# Tuning a minibinder against a bacterial Gfa-like protein

The target, a bacterial Gfa-like protein: MHYTVADEFRYAMNCHCSNCRRATGSAFKPIAGIEHHKLAVTKGSECLLIVGDATGHDAHCKACGSFLYSVVRGGEYVHIAMGSLVDAPAIRPSAHIFVGSKAPWFTITDDLPQYEKHVTA

The starting design, an 87-residue minibinder: GKSGKPYIIPLELSNGKKVTLKAFPDEDYYFVLVENAKKLPNLEKLWPPAPNGYIFFAVPRDKKLSDEEAIELIKKAARKLLEKVQQ

Backbone model:
């Protein structure tokens, strides 16, 4: 299963919500957001496991279960799980979100802003 | 699918620079992208830092607001954030 995405991410953040922790089996999900049309599945589209519908879903590798990306914003954007990228993107996470659900065994050691829920102005 | 249509909101700043806000209504938030933000001076001073030229933030949604009221709320939040670029 192969996909490509342009290195033109619009935002990135570390999501500590319970669904993200469960979906990844990790302390948080590092996501990078980009327009959906800039992502292409180049090989093995039949190997995707889709949870949801065309306007909002998670995509996993059917064979290994790895979480790859979510389709959001009515289908206009995708959130790439940054750990699934072979080539490191230029963007870096700018915040931690949903830290109200942060794993008690994980310590945030950077100086990024922390939000109990989403990034509000 | 048809989740809420985005608002496309032109915004002119006090220095004459223009940006476009693209705001996606969702259940609990409007999710806002500031397009053309890379033309703003001192991008690295924005909250949170956004050296790639895009700024993303959420505005709590009140579904009782008209479209016009929601747009004004979103513009107010964007100006508050972007004022840090002007300082």
């Amino acid at each position: 299963m192969h996909y490509t995405v342009a290195d033109e991410f619009r935002y990135a953040m570390n999501c500590h919500c319970s669904n993200c922790r469960r979906a990844t089996g990790s302390a948080f999900k590092p996501i990078a957001g980009i327009e959906h049309h800039k992502l292409a599945v180049t090989k093995g589209s039949e190997c995707l496991l889709i949870v949801g519908d065309a306007t909002g879903h998670d995509a996993h590798c059917k064979a290994c279960g790895s979480f790859l990306y979510s389709v959001v914003r009515g289908g206009e954007y995708v959130h790439i799980a940054m750990g699934s990228l072979v080539d490191a993107p230029a963007i870096r996470p700018s915040a931690h979100i949903f830290v109200g659900s942060k794993a008690p065994w994980f310590t945030i050691t950077d100086d990024l802003p922390q939000y109990e829920k989403h990034v509000t102005a | 699918g048809k989740s809420g249509k985005p608002y496309i909101i032109p915004l002119e700043l006090s220095n004459g620079k223009k940006v476009t806000l693209k705001a996606f209504p969702d259940e609990d938030y409007y999710f806002v992208l500031v397009e053309n933000a890379k033309k703003l001076p001192n991008l690295e001073k924005l909250w949170p830092p956004a050296p790639n030229g895009y700024i993303f933030f959420a505005v709590p949604r009140d579904k009782k607001l008209s479209d016009e009221e929601a747009i004004e709320l979103i513009k107010k939040a964007a100006r508050k954030l972007l004022e840090k670029v002007q300082q």

The site combined strand residues of the target, including R10, Y11, M13, E76 and Y77, with loop residues such as R73 and the C-terminal tail from Y115 to A121. The binder initially met it with three strands and the loop running through W47 and Y54. Every structure and effect on binding described here was computed, and none was measured. All mutations were in the binder, and each mutant was built on the running best and compared with it.

## Y54F

Y54F was predicted to be neutral and was not kept. This loop residue lay against the target's R10 with or without its hydroxyl, suggesting that the hydroxyl added little. Elsewhere, the binder's W47 traded the target's Y115 and T120 for P113.

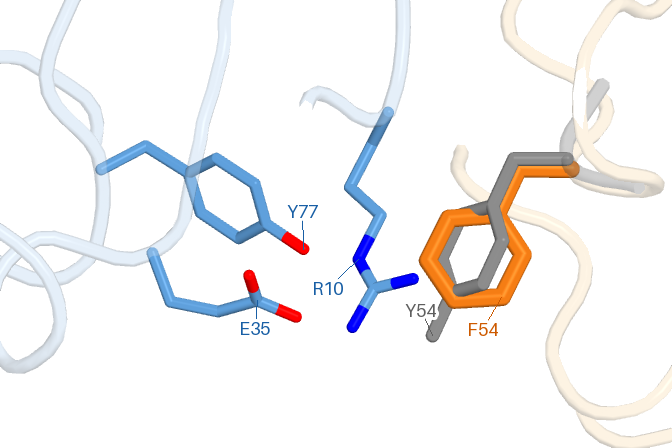
Y54F beside target R10, E35 and Y77, with the old side chain gray, the new one orange and target residues blue. The close-ups each come from a single predicted structure, whose polar contacts are dashed; some don't hold up in repeat predictions, and the text doesn't count them.

## Y54E, F57M and A58V

This mutant ranked worse, and its placement on the target was uncertain. Originally, Y54 had covered the target's R10, while F57 and A58 in strand 4 met its tail, A58 through a backbone hydrogen bond to V119. Branched valine might have crowded that pairing, but no mutation could be singled out.

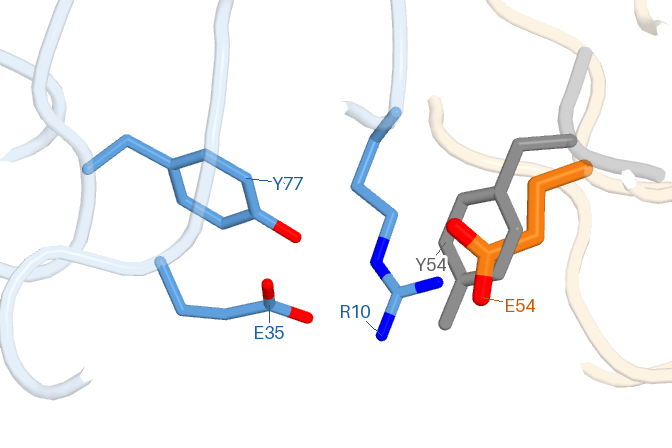
Y54E, overlaid on the earlier pose, near target R10, E35 and Y77.

## F24W and F56N

The pair was predicted to bind worse, with no reliable complex to inspect. F24 in strand 2 had rested on the target's R73, E76 and Y77, and F56 in strand 4 on its Y11, M13 and H118. Two aromatic patches changed together, leaving the cause open.

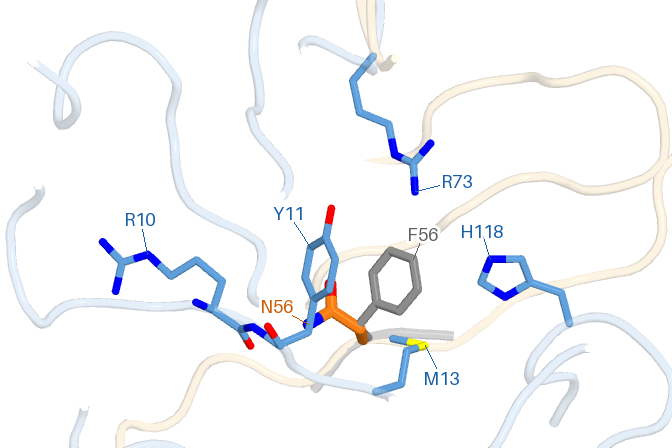
F56N, overlaid on the earlier pose, near target R10, Y11, M13, R73 and H118.

## F31Y

F31Y ranked about the same, so the starting design remained the running best. Either ring on strand 3 sat against the target's R73 and H118, and the added hydroxyl gained no hydrogen bond to the target.

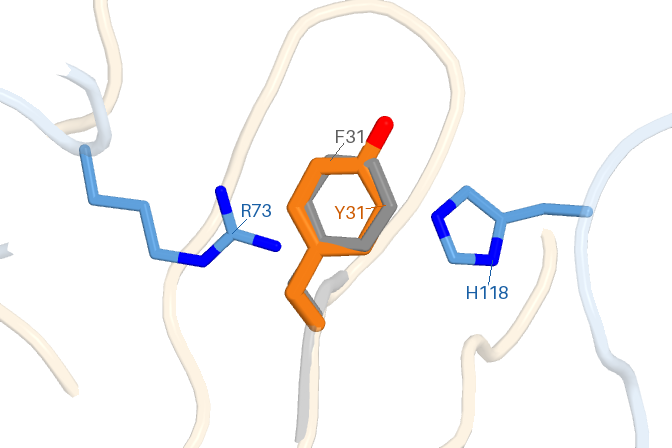
F31Y with target R73 and H118.

## F24W and Y54F

This combination was predicted to be beneficial and became the running best. W24 kept the packing against the target's R73, E76 and Y77, and added hydrogen bonds to E76 and the backbone of R73. Tryptophan has a ring NH to donate, which phenylalanine lacks. F54 stayed on the target's R10, and since Y54F alone had been neutral, W24 was the likelier source of the gain.

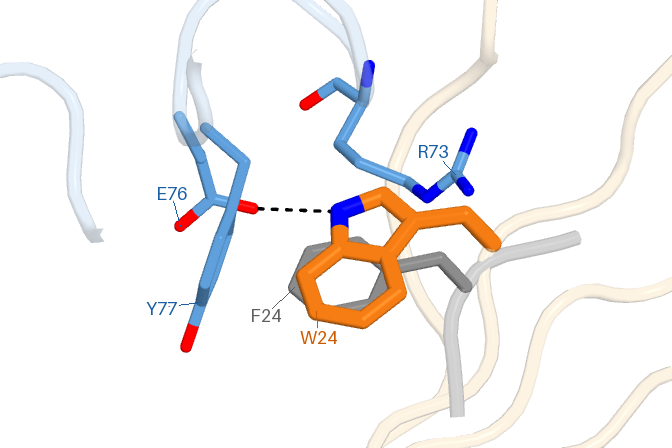
F24W with target R73, E76 and Y77.

## N52A and F56N

Together these were predicted to be strongly deleterious, and the binding pose was unresolved. N52 in the loop had hydrogen-bonded to the backbone of the target's F9, which an alanine side chain cannot do. F56 had covered the target's Y11, M13 and R73. Either loss, or both, could have mattered.

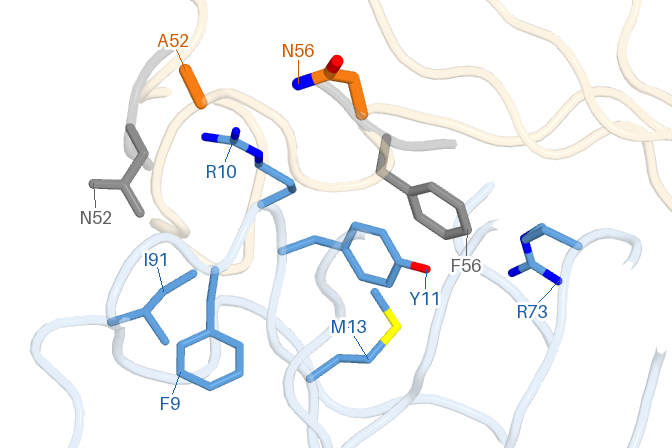
N52A and F56N, overlaid on the earlier pose, near target F9, R10, Y11, M13, R73 and I91.

## W47E

W47E ranked better and was carried forward. The loop tryptophan had leaned on the target's P113 and hydrogen-bonded to Y115, whereas glutamate only grazed them, so the local contacts did not explain the gain. The loop may have settled differently, since the binder's N52 moved its hydrogen bond from the backbone of the target's F9 to that of R10.

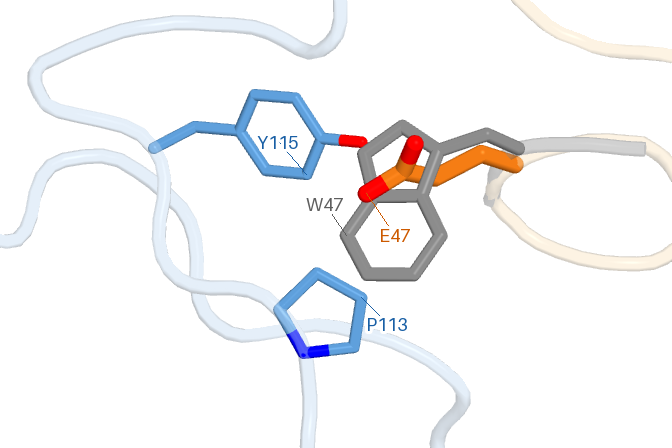
W47E with target P113 and Y115.

## E35D and F54Y

This mutant was predicted to bind worse. The binder's loop residue E35 had hydrogen-bonded to the target's Y77, uncomfortably near the like charge of E76. The shorter D35 instead formed a salt bridge with the target's R10, which Y54 still covered. Attractive as that looked, the binder's W24 and N52 lost their hydrogen bonds to the target backbone, which may have outweighed it.

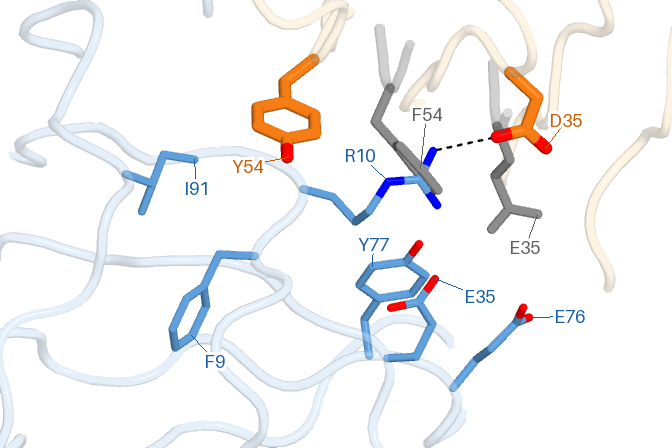
E35D and F54Y with the target's F9, R10, E35, E76, Y77 and I91.

## I8E, F56N and P60E

The triple mutant ranked better and took over as the running best. Position 8 in strand 1 stayed off the interface, and E60 in strand 4 found no lasting partner where proline had brushed the target's T120. N56 retained the target's Y11 but gave up M13 and R73. These contacts offered no clear reason for the gain. F56N had appeared in two poorer mutants, so its effect probably depended on the accompanying residues.

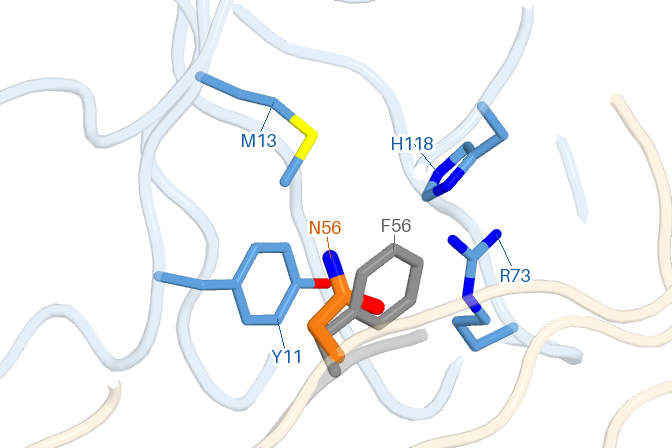
F56N with target Y11, M13, R73 and H118.

## Y29I

Y29I was predicted to be strongly deleterious. The strand 3 tyrosine had packed against the target's F98, but isoleucine touched H118 instead. The binder's F31 also lost the target's H118, and L33 lost Y11. A flat ring probably reached F98 and supported its neighbors in a way that a short, branched side chain could not.

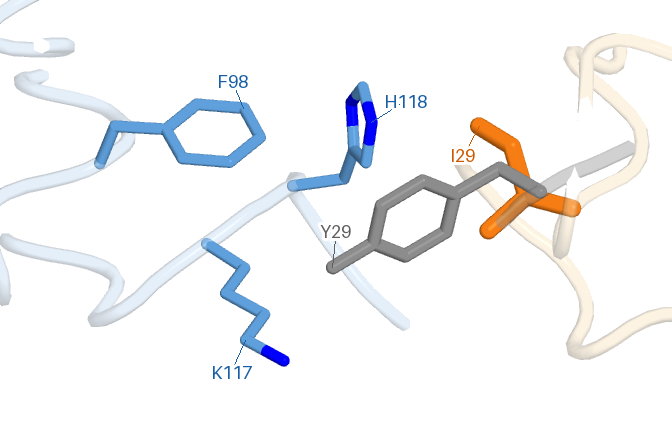
Y29I with target F98, K117 and H118.

## Y29F, F31Y and F57L

This mutant was predicted to bind far better, and all three mutations were kept. F29 held on to the target's F98 and also reached K117 and A121. Y31 kept the target's H118 but left R73, while L57 added T120 to its predecessor's contact with V119. Closer nonpolar packing around the tail was a plausible explanation. F31Y had been neutral in the starting design, but the credit here could not be divided.

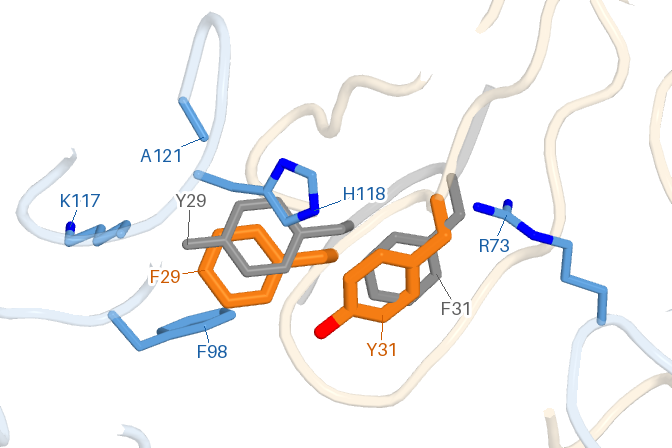
Y29F and F31Y with target R73, F98, K117, H118 and A121.

## E35D, N52T and F54I

These loop mutations ranked far worse. D35 lost the hydrogen bond and packing that glutamate had made with the target's Y77. T52 still bonded to the backbone of the target's R10, and I54 still touched that residue, but the binder's N56 lost a hydrogen bond to R73. Both mutants containing E35D had fared worse, hinting that glutamate's reach mattered, although neither isolated it.

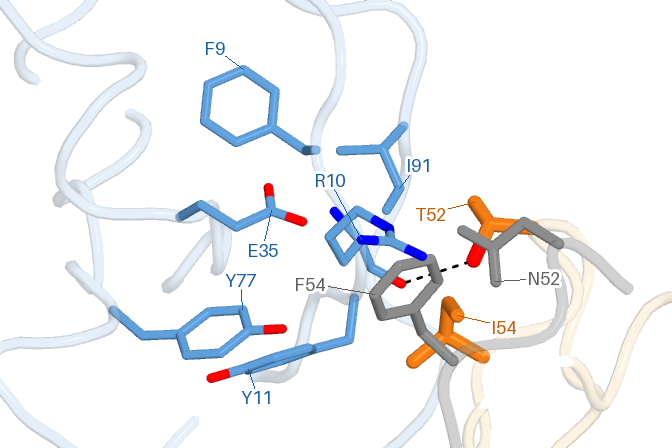
N52T and F54I with the target's F9, R10, Y11, E35, Y77 and I91.

## V32E

On its own, V32E was predicted to be strongly deleterious and left no dependable pose. Valine had only skimmed the target's R73. Side chains alternate along a strand, and positions 31 and 33 faced the target, so V32 probably pointed into the binder, where a buried charge could disturb the fold.

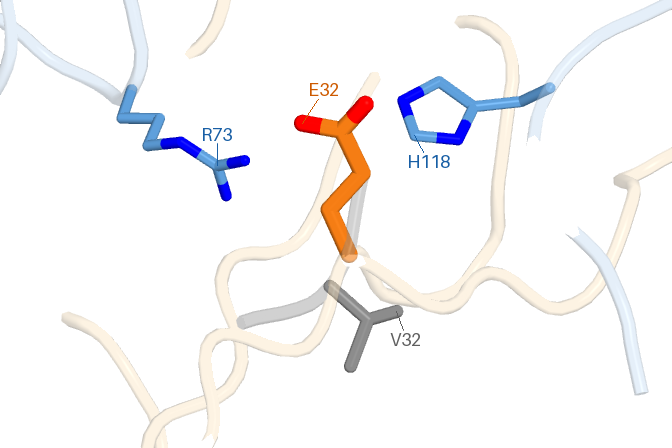
V32E near target R73 and H118.

## F29Y, P48A and A58R

This set was predicted to bind far worse. Y29 had no stable hold on the target, where phenylalanine had met F98, K117 and A121. The loop's P48 had nestled among the target's S94, A95, Y115 and V119, but alanine only brushed the last two. R58 preserved the backbone pairing with the target's V119 while losing a hydrogen bond to T120. Each change plausibly loosened the grip around the tail.

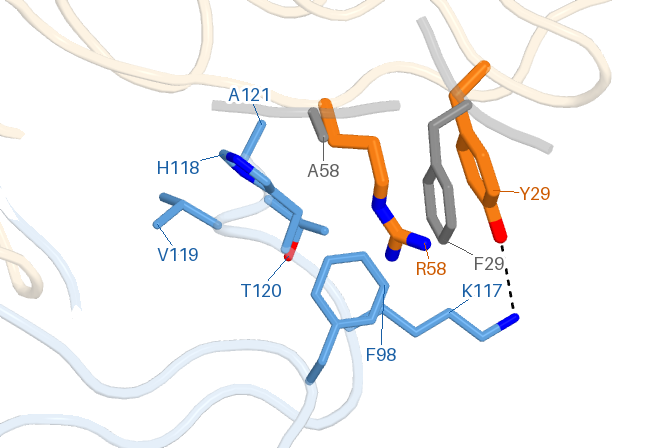
F29Y and A58R with target F98, K117, H118, V119, T120 and A121.

## N56Q and L57F

These strand 4 mutations ranked far worse. The longer Q56 kept the target's Y11 and the hydrogen bond to R73, but exchanged M13 for H118. F57 kept the target's V119 and lost T120. The binder's F29 also slipped off the target's A121, suggesting that extra bulk at one or both positions disturbed the fit.

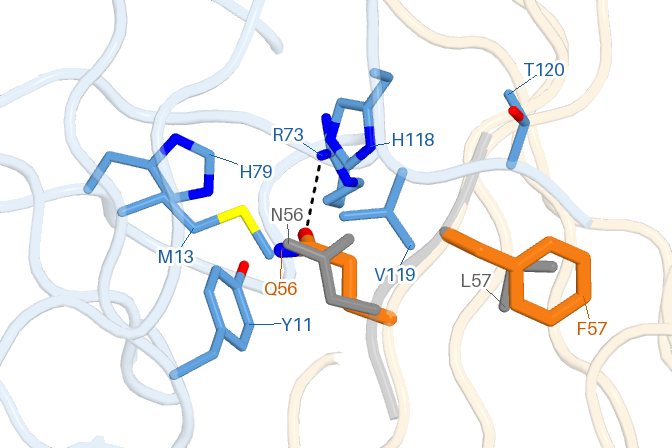
N56Q and L57F with target Y11, M13, R73, H79, H118, V119 and T120.

## E47K and F54L

The predicted effect of this pair was strongly deleterious. K47 kept a backbone hydrogen bond to the target's Y115 but lost the packing E47 had by then gained on P113. L54 added the target's Y11 and Y77 to R10, yet the binder's E35 lost its hydrogen bond to Y77. Either the charge reversal or the loss of a ring against arginine could have been responsible.

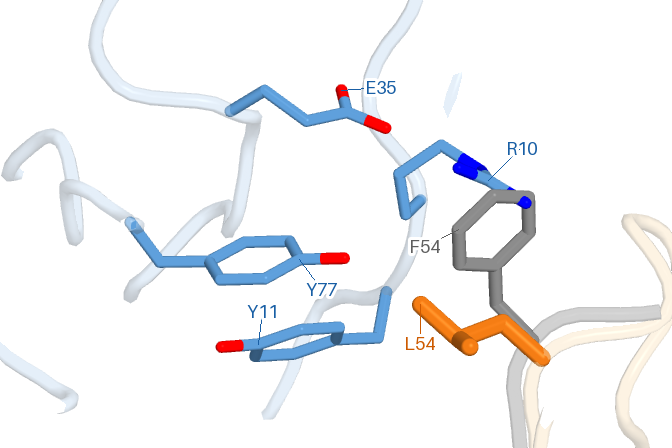
F54L with the target's R10, Y11, E35 and Y77.

## K22Q and E47Q

With both charges removed, the binder was predicted to bind far worse, and it moved on the target. Q22 in strand 2 could not reproduce lysine's salt bridge with the target's E76. Q47 left the target's P113 and Y115 and just grazed S94. The lost salt bridge was a reasonable suspect, though it was never removed alone.

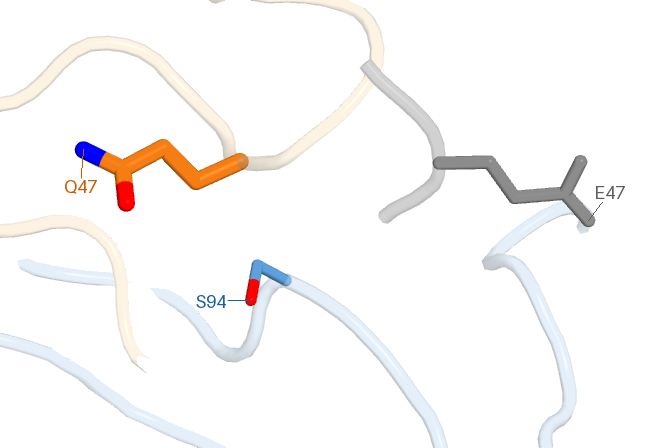
E47Q near target S94, with the old binder overlaid on the new pose.

## K22Y, E35M and E60M

This mutant ranked far worse and could not be placed with confidence. In the running best, K22 formed a salt bridge with the target's E76, the binder's E35 hydrogen-bonded to Y77, and E60 had acquired a salt bridge with K117. Uncharged replacements could form neither bridge, and methionine is a poor hydrogen-bond partner, which probably weakened several anchors at once.

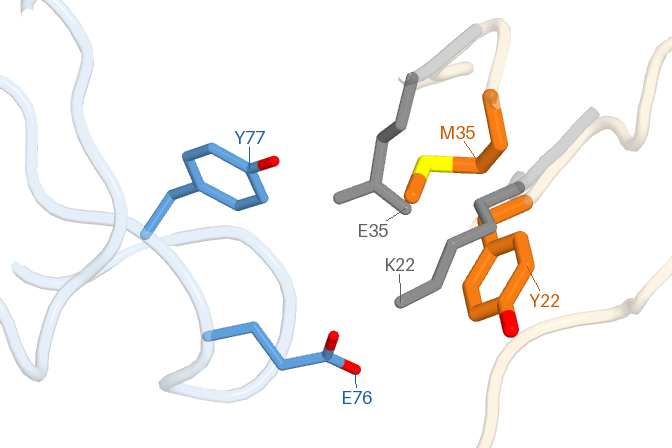
K22Y and E35M, overlaid on the earlier pose, near target E76 and Y77.

## The final design

The overall best carried I8E, F24W, Y29F, F31Y, W47E, Y54F, F56N, F57L and P60E. It ranked far better than the starting design, and its interface was modelled with confidence.

Its sequence: GKSGKPYEIPLELSNGKKVTLKAWPDEDFYYVLVENAKKLPNLEKLEPPAPNGFINLAVERDKKLSDEEAIELIKKAARKLLEKVQQ

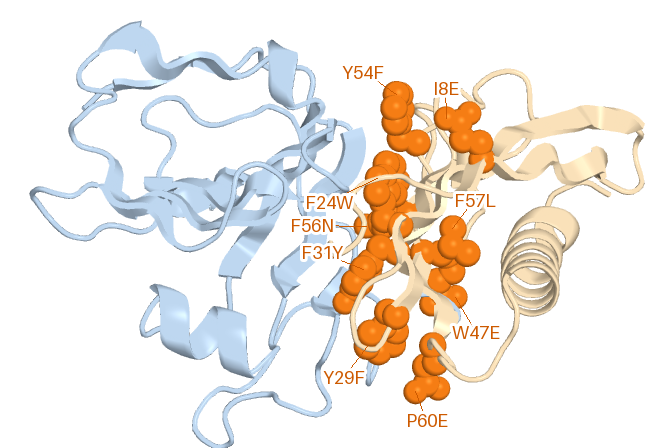
The final complex, with the target pale blue, the binder pale orange and the mutated side chains as orange spheres.

## What this target wants from a binder

Around the target's tail, the predictions favored close packing: phenylalanine at binder position 29 against F98, K117 and A121, an aromatic ring at 31 against H118, proline at 48 and leucine at 57. Alanine at 58 paired its backbone with the target's V119. Glutamate was preferred at 47 and, at 60, complemented the target's K117.

Across the rest of the site, they favored tryptophan at 24 for packing and hydrogen bonding by the target's R73, lysine at 22 opposite E76, and glutamate at 35 reaching Y77. The best design also held the target's R10 with a ring at 54 and asparagine at 52, and met Y11 with leucine at 33 and asparagine at 56, the latter helpful or tolerated only in some combinations.

The clearest things to avoid were isoleucine at 29 and glutamate at 32, each predicted to be strongly deleterious alone. More tentatively, because the mutations came in groups, the predictions argued against removing the salt bridges, shortening position 35 or adding bulk at 56 to 58.